# An aspartate on a helix: fitting a nanobody to PqqD

An aspartate juts from an acidic helix of PqqD, the pyrroloquinoline quinone biosynthesis peptide chaperone from Pseudomonadota, beside a hydrophobic patch and a β-strand. This surface is the target for the nanobody below. All structures and effects on binding here are computed, and none has been tested at the bench.

Target sequence: MSAAPSLAPQVRLRHDAARGQWVLLAPERVVVLDEVAHAILSRLDGRTTIDGIAAALAREYEAPPAEIAADVREALEDLHRKGLVRL

Starting nanobody: EVQLVESGGGVVQPGGSLRLSCAASGFAFHLHTFYWYRQAAGIERELIAAIDRDGNTGYVDSVKGRFTISRDNSENTMYLQMNSLRAEDTGLYYCARANLFSIILDGDVDGFLSWGQGTLVTVSS

Numbered sequentially along each chain, that aspartate is the target's Asp71. At the start it meets the binder's Ala28 and His32 in CDR1 and Arg97 in CDR3, the loop that also runs along the target's strand. Each design modifies the running best, initially this starting nanobody.

## 1. Positions 110 and 112

Changing aspartate 110 to glutamate and phenylalanine 112 to histidine is computed to be favorable. Binder position 110 loses its salt bridge to target Lys82, but also stops crowding the like-charged Asp78. Where Phe112 lay against target Glu74 and Asp78, His112 hydrogen-bonds to Asp78 and Lys82, plausibly a better match for this charged surface. Both replacements carry forward.

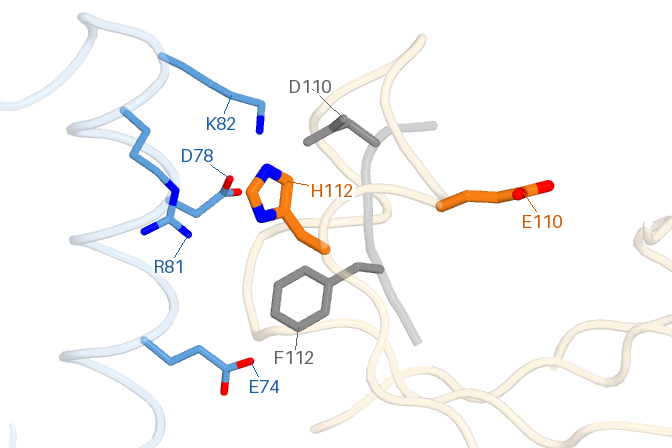
Aspartate 110 to glutamate and phenylalanine 112 to histidine near Asp78 and Lys82, with old side chains gray, new ones orange and target residues blue. Dashes in these pictures mark polar contacts in a single prediction; the text follows the consensus of the predictions, so the two can differ.

## 2. Positions 27 and 97

With phenylalanine 27 to isoleucine and arginine 97 to alanine, predicted affinity is far lower. No reliable pose emerges. Phe27 only grazed the target, so removing Arg97's salt bridge to target Glu74 is the more obvious suspect.

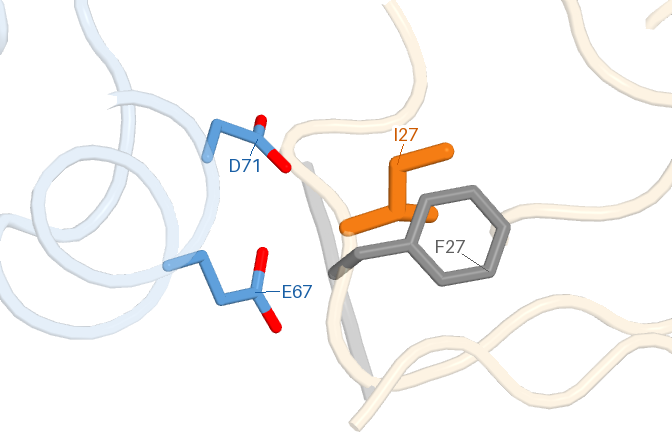
Phenylalanine 27 to isoleucine, beside target Glu67 and Asp71.

## 3. Positions 53 and 104

The pairing of arginine 53 to phenylalanine and isoleucine 104 to tyrosine comes out behind in the prediction. In CDR2, Phe53 touches target Asp34 and Val36 but cannot keep arginine's salt bridge to Asp34. Tyr104 reaches target Val31, whereas isoleucine had no consistent partner, yet this apparently fails to compensate.

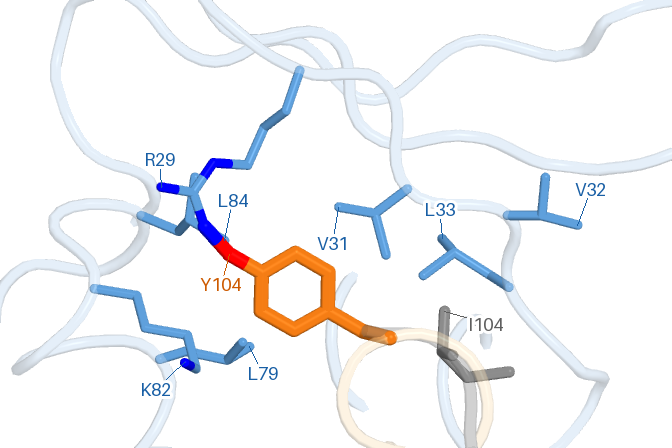
Isoleucine 104 to tyrosine, with target Arg29, Val31 and Lys82.

## 4. Positions 97 and 101

Arginine 97 to lysine plus phenylalanine 101 to tryptophan is predicted to be very harmful. The binder's placement becomes uncertain. Phe101 nestled among target Ala37, Ile40, Leu79 and their hydrophobic neighbors, where tryptophan may be too bulky, and lysine may substitute poorly for arginine at target Glu74.

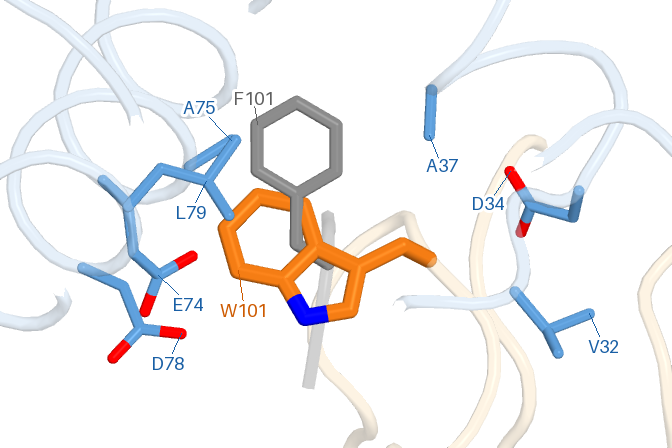
Phenylalanine 101 to tryptophan, among target Ala37, Ala75 and Leu79.

## 5. Positions 30 and 101

A design with histidine 30 to serine and phenylalanine 101 to histidine is expected to be a much stronger binder. The pose shifts. His101 leaves target Ala37 and Ile40, stays against Ala75 and Leu79, reaches Val31 and hydrogen-bonds to Asp78. A polar ring seems suited to this border between greasy and acidic surface.

Ser30 gives up a hydrogen bond to the backbone of target Tyr61, while binder Arg53 gains a salt bridge to target Glu35. Either replacement could drive the shift, and both are kept.

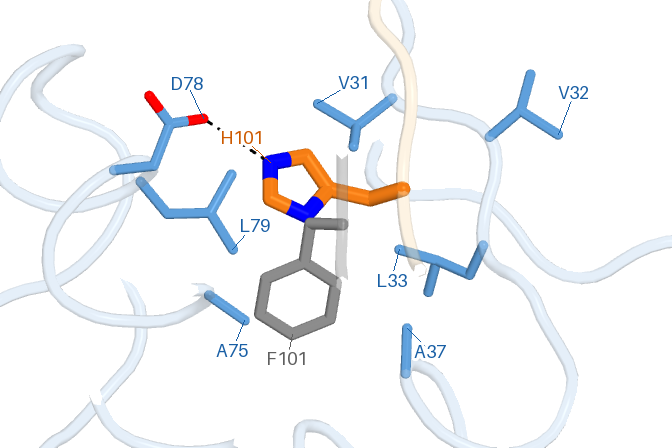
Phenylalanine 101 to histidine, with target Val31, Ala75, Asp78 and Leu79.

## 6. Positions 31 and 102

Leucine 31 to histidine, together with serine 102 to glycine, is computed to be strongly unfavorable. No dependable complex results. Leu31 rested on target Val36, Tyr61 and Ile68, a probably poor setting for polar histidine. Glycine may also loosen the backbone that paired with target Val32.

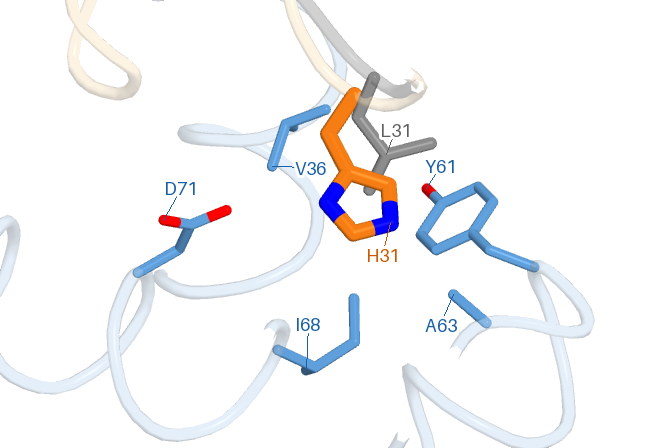
Leucine 31 to histidine, near target Val36, Tyr61 and Ile68.

## 7. Positions 32 and 102

Predicted affinity is much lower after histidine 32 to isoleucine and serine 102 to arginine. The pose is unresolved, but isoleucine's side chain cannot reproduce His32's hydrogen bond to target Asp71. Whether Arg102 disturbs the backbone pairing with target Val32 is unknown.

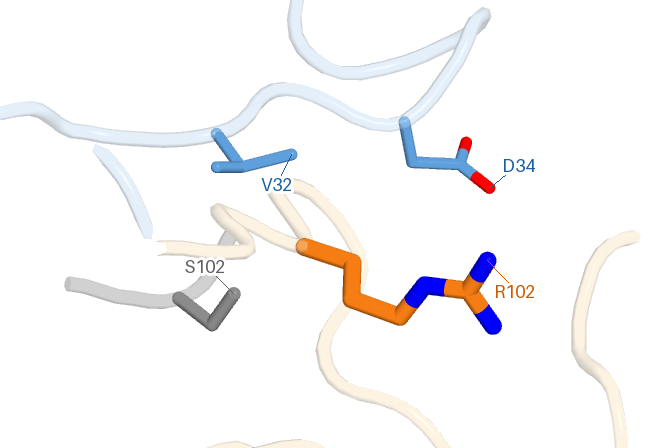
Serine 102 to arginine, laid onto the earlier design's pose beside target Val32 and Asp34.

## 8. Positions 27 and 100

Combining phenylalanine 27 to isoleucine with leucine 100 to phenylalanine puts the design far behind in the prediction. It finds no convincing placement. Leu100 fitted against target Val36 and Asp71 while pairing backbones with Asp34, and a rigid ring might disrupt that fit. The replacement at the peripheral position 27 may contribute too.

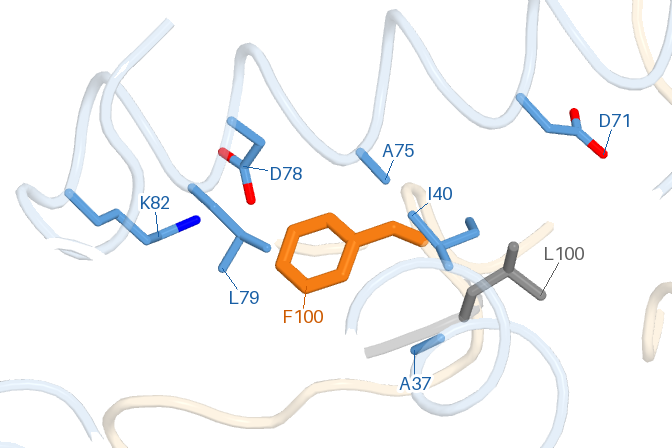
Leucine 100 to phenylalanine, with target Ala37, Ile40 and Asp71.

## 9. Positions 102, 105 and 110

Serine 102 to phenylalanine, leucine 105 to isoleucine and glutamate 110 to aspartate are together predicted to be helpful. Phe102 keeps the backbone hydrogen bond to target Val32 and adds nonpolar contact with it. Ile105 settles against target Arg29, which leucine only brushed, although binder Ile103 loses touch with that residue. The restored Asp110 regains its salt bridge to target Lys82. All three join the running best, their separate contributions unknown.

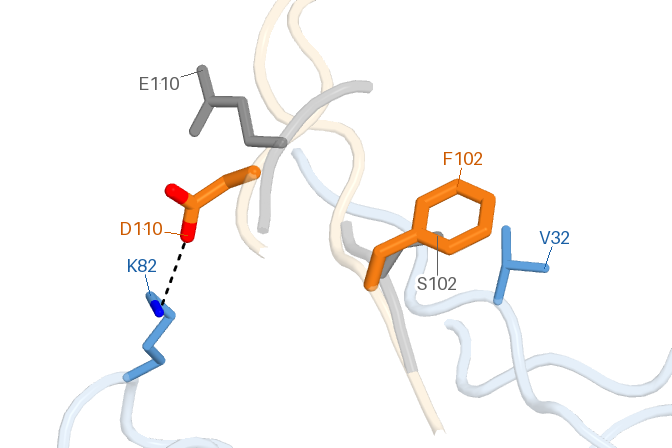
Serine 102 to phenylalanine and glutamate 110 to aspartate, with target Val32 and Lys82.

## 10. Positions 32 and 110

Changing histidine 32 to aspartate and aspartate 110 to glycine is expected to give a far weaker binder. There is no trustworthy pose to inspect. Asp32 would put a negative charge where histidine hydrogen-bonded to target Asp71, and Gly110 has no charge to offer target Lys82.

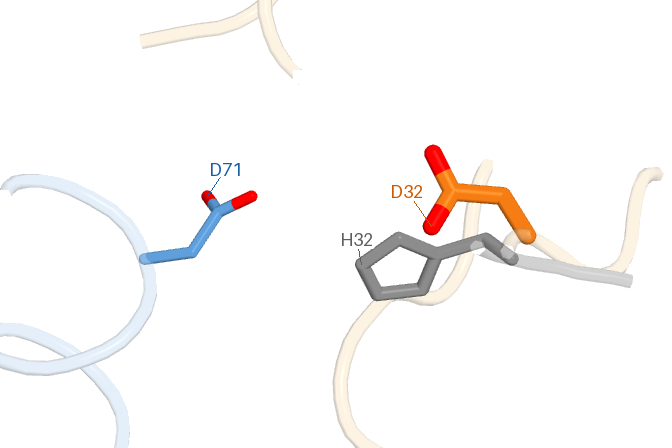
Histidine 32 to aspartate, next to target Asp71.

## 11. Positions 27 and 110

Phenylalanine 27 to tyrosine with aspartate 110 to asparagine is computed to be highly unfavorable. The complex is poorly defined. Neutral asparagine forfeits the salt bridge to target Lys82, but earlier running bests managed without it, and Phe27 only skimmed target Glu67 and Asp71. The contacts do not explain so large a drop.

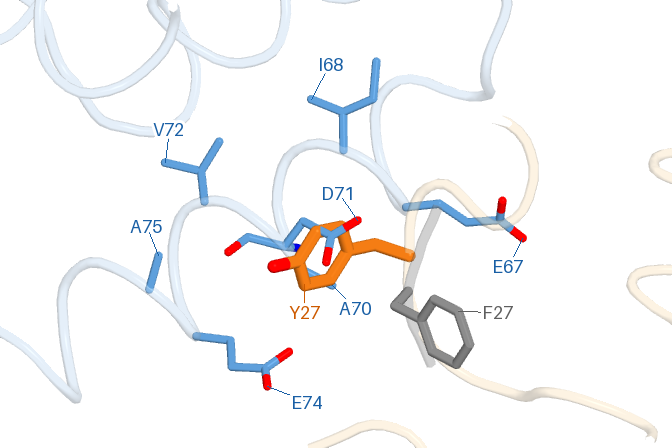
Phenylalanine 27 to tyrosine, overlaid on the earlier design's pose near target Glu67 and Asp71.

## 12. Positions 53, 101 and 102

With arginine 53 to lysine, histidine 101 to tyrosine and phenylalanine 102 to tyrosine, predicted affinity is lower. The new residues preserve their respective links to target Glu35, Asp78 and Val32, and Tyr101 also reaches target Leu33. However, binder Asp110 loses its salt bridge to target Lys82, perhaps because the larger ring at 101 nudges the loop.

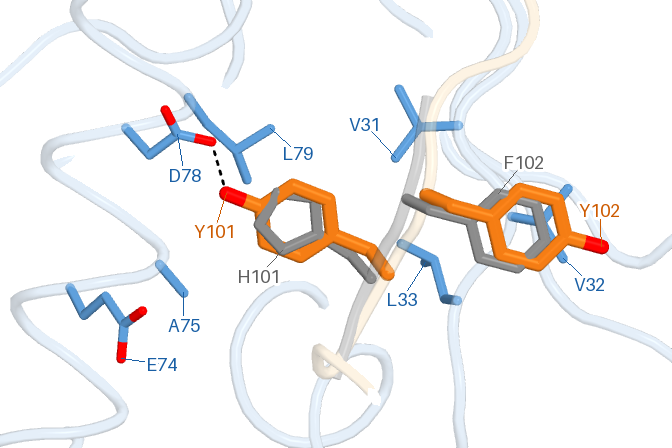
Histidine 101 to tyrosine and phenylalanine 102 to tyrosine, with target Val32, Leu33 and Asp78.

## 13. Positions 27 and 104

The combination of phenylalanine 27 to tyrosine and isoleucine 104 to leucine is predicted to be very harmful. No clear pose survives. Ile104 paired backbones with target Val30, and leucine may favor that strand shape less. Phe27 hardly meets the target, but might support the binder's own CDR1 loop.

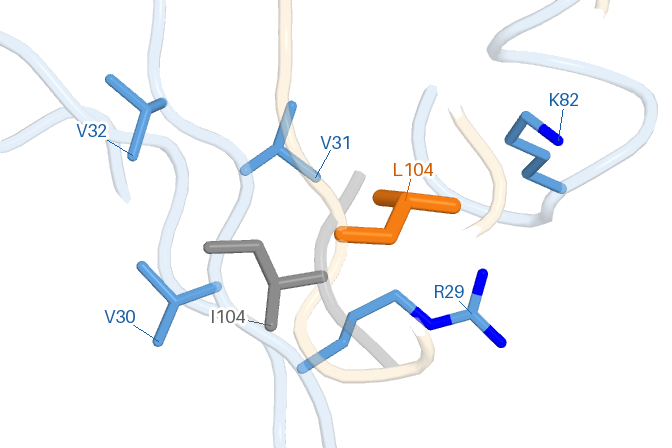
Isoleucine 104 to leucine, along target Arg29 through Val32.

## 14. Positions 97 and 102

Arginine 97 to lysine plus phenylalanine 102 to glycine comes out far behind in the prediction. Lys97 keeps the salt bridge to target Glu74 but drops the one to Asp71, suggesting that arginine's broad tip spans these acids better. Gly102 loses both packing and backbone pairing with target Val32, and binder Leu100 lets go of target Asp34, as though the flexible loop were peeling away.

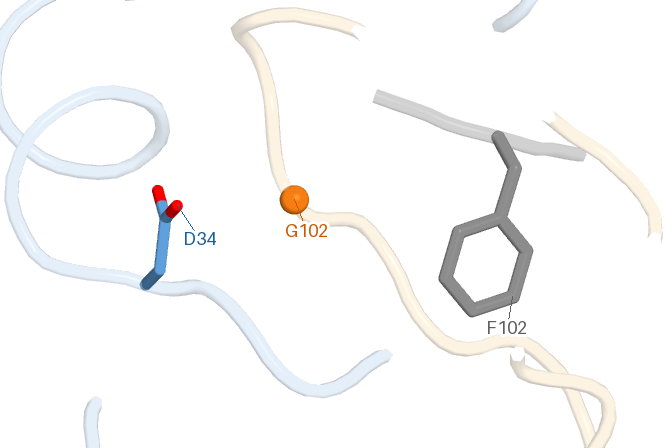
Phenylalanine 102 to glycine near target Asp34, with the old binder laid onto the new pose.

## 15. Positions 100 and 101

A much weaker binder is expected from leucine 100 to lysine and histidine 101 to tyrosine. The nanobody cannot be placed reliably. Lysine would bring a charge to leucine's seat against target Val36, a cost that nearby acids may not repay, while tyrosine needs more room than histidine beside target Asp78.

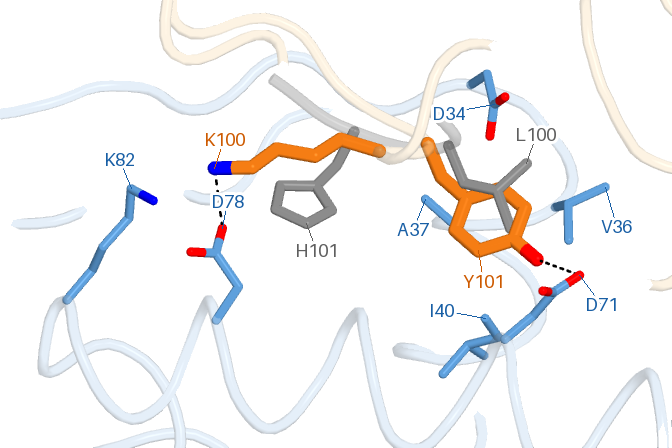
Leucine 100 to lysine and histidine 101 to tyrosine, with target Val36, Asp71 and Asp78.

## 16. Positions 26, 30 and 97

Glycine 26 to alanine, serine 30 to asparagine and arginine 97 to phenylalanine are jointly computed to be strongly unfavorable. The binding geometry is left in doubt. Gly26 and Ser30 made only glancing contact, so the likeliest cost is losing Arg97's salt bridges to target Asp71 and Glu74.

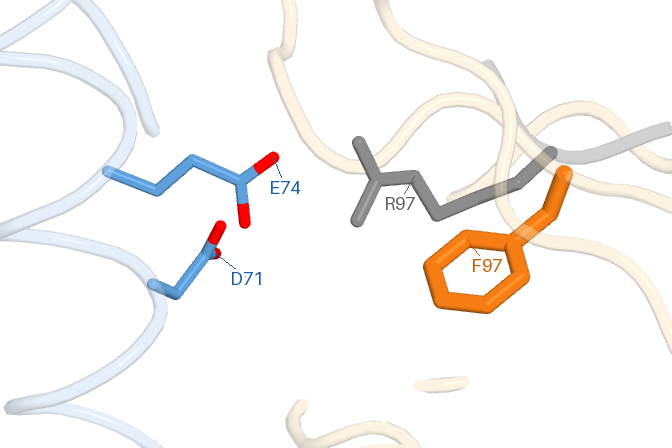
Arginine 97 to phenylalanine, with target Asp71 and Glu74.

## 17. Positions 101 and 104

After histidine 101 to tyrosine and isoleucine 104 to valine, predicted affinity is far lower. Tyr101 still hydrogen-bonds to target Asp78, and Val104 still pairs with target Val30. As in design 12, tyrosine reaches target Leu33 while binder Asp110 parts from target Lys82. That recurrence hints at a displaced loop, though it hardly explains the size of the loss.

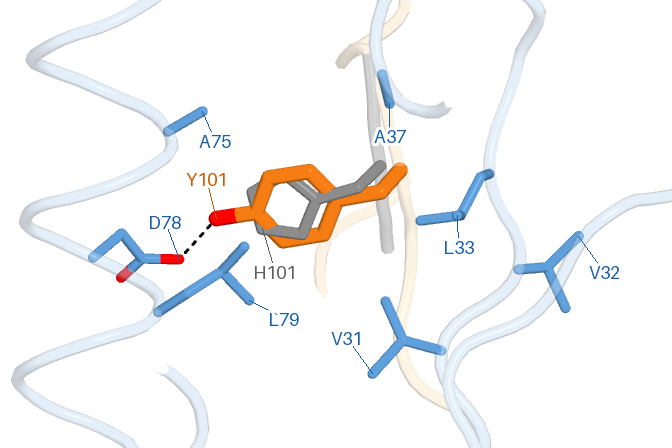
Histidine 101 to tyrosine, among target Val31, Leu33, Asp78 and Leu79.

## What PqqD wants from a binder

Design 9 is the overall best, far ahead of the start in the prediction. It differs from the start by carrying Ser30, His101, Phe102, Ile105 and His112.

Final nanobody: EVQLVESGGGVVQPGGSLRLSCAASGFAFSLHTFYWYRQAAGIERELIAAIDRDGNTGYVDSVKGRFTISRDNSENTMYLQMNSLRAEDTGLYYCARANLHFIIIDGDVDGHLSWGQGTLVTVSS

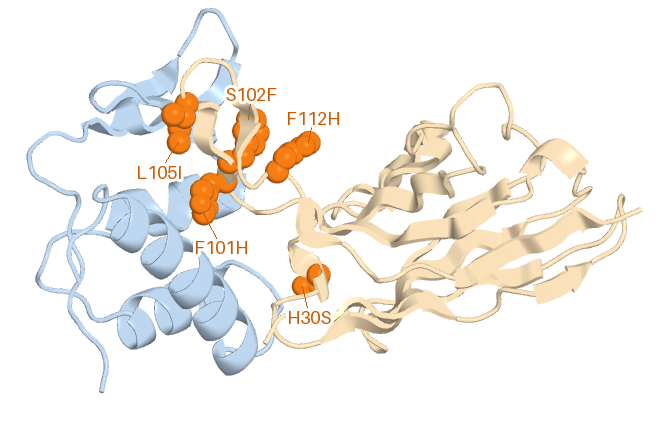
The final complex, with the target pale blue, the binder pale orange and side chains that differ from the start as orange spheres.

Because the replacements come in groups, preferences at single positions are inferences. Along the target's acidic helix, the predictions favor polar partners: binder His32 for Asp71, Arg97 for Asp71 and Glu74, and a compact His101 for Asp78. Binder Asp110 and Arg53 add opposite charges for target Lys82 and Glu35.

Around target Val36, they favor leucines at binder positions 31 and 100. They also favor a hydrophobic CDR3 stretch in which Leu100, Phe102 and Ile104 pair backbones with target Asp34, Val32 and Val30.

The predictions argue against glycine at binder position 102, an acid at 32, polar or charged side chains at 31 and 100, and tyrosine or tryptophan at 101. They also favor leaving Arg97 and Phe27 alone, since every design that alters either falls far behind.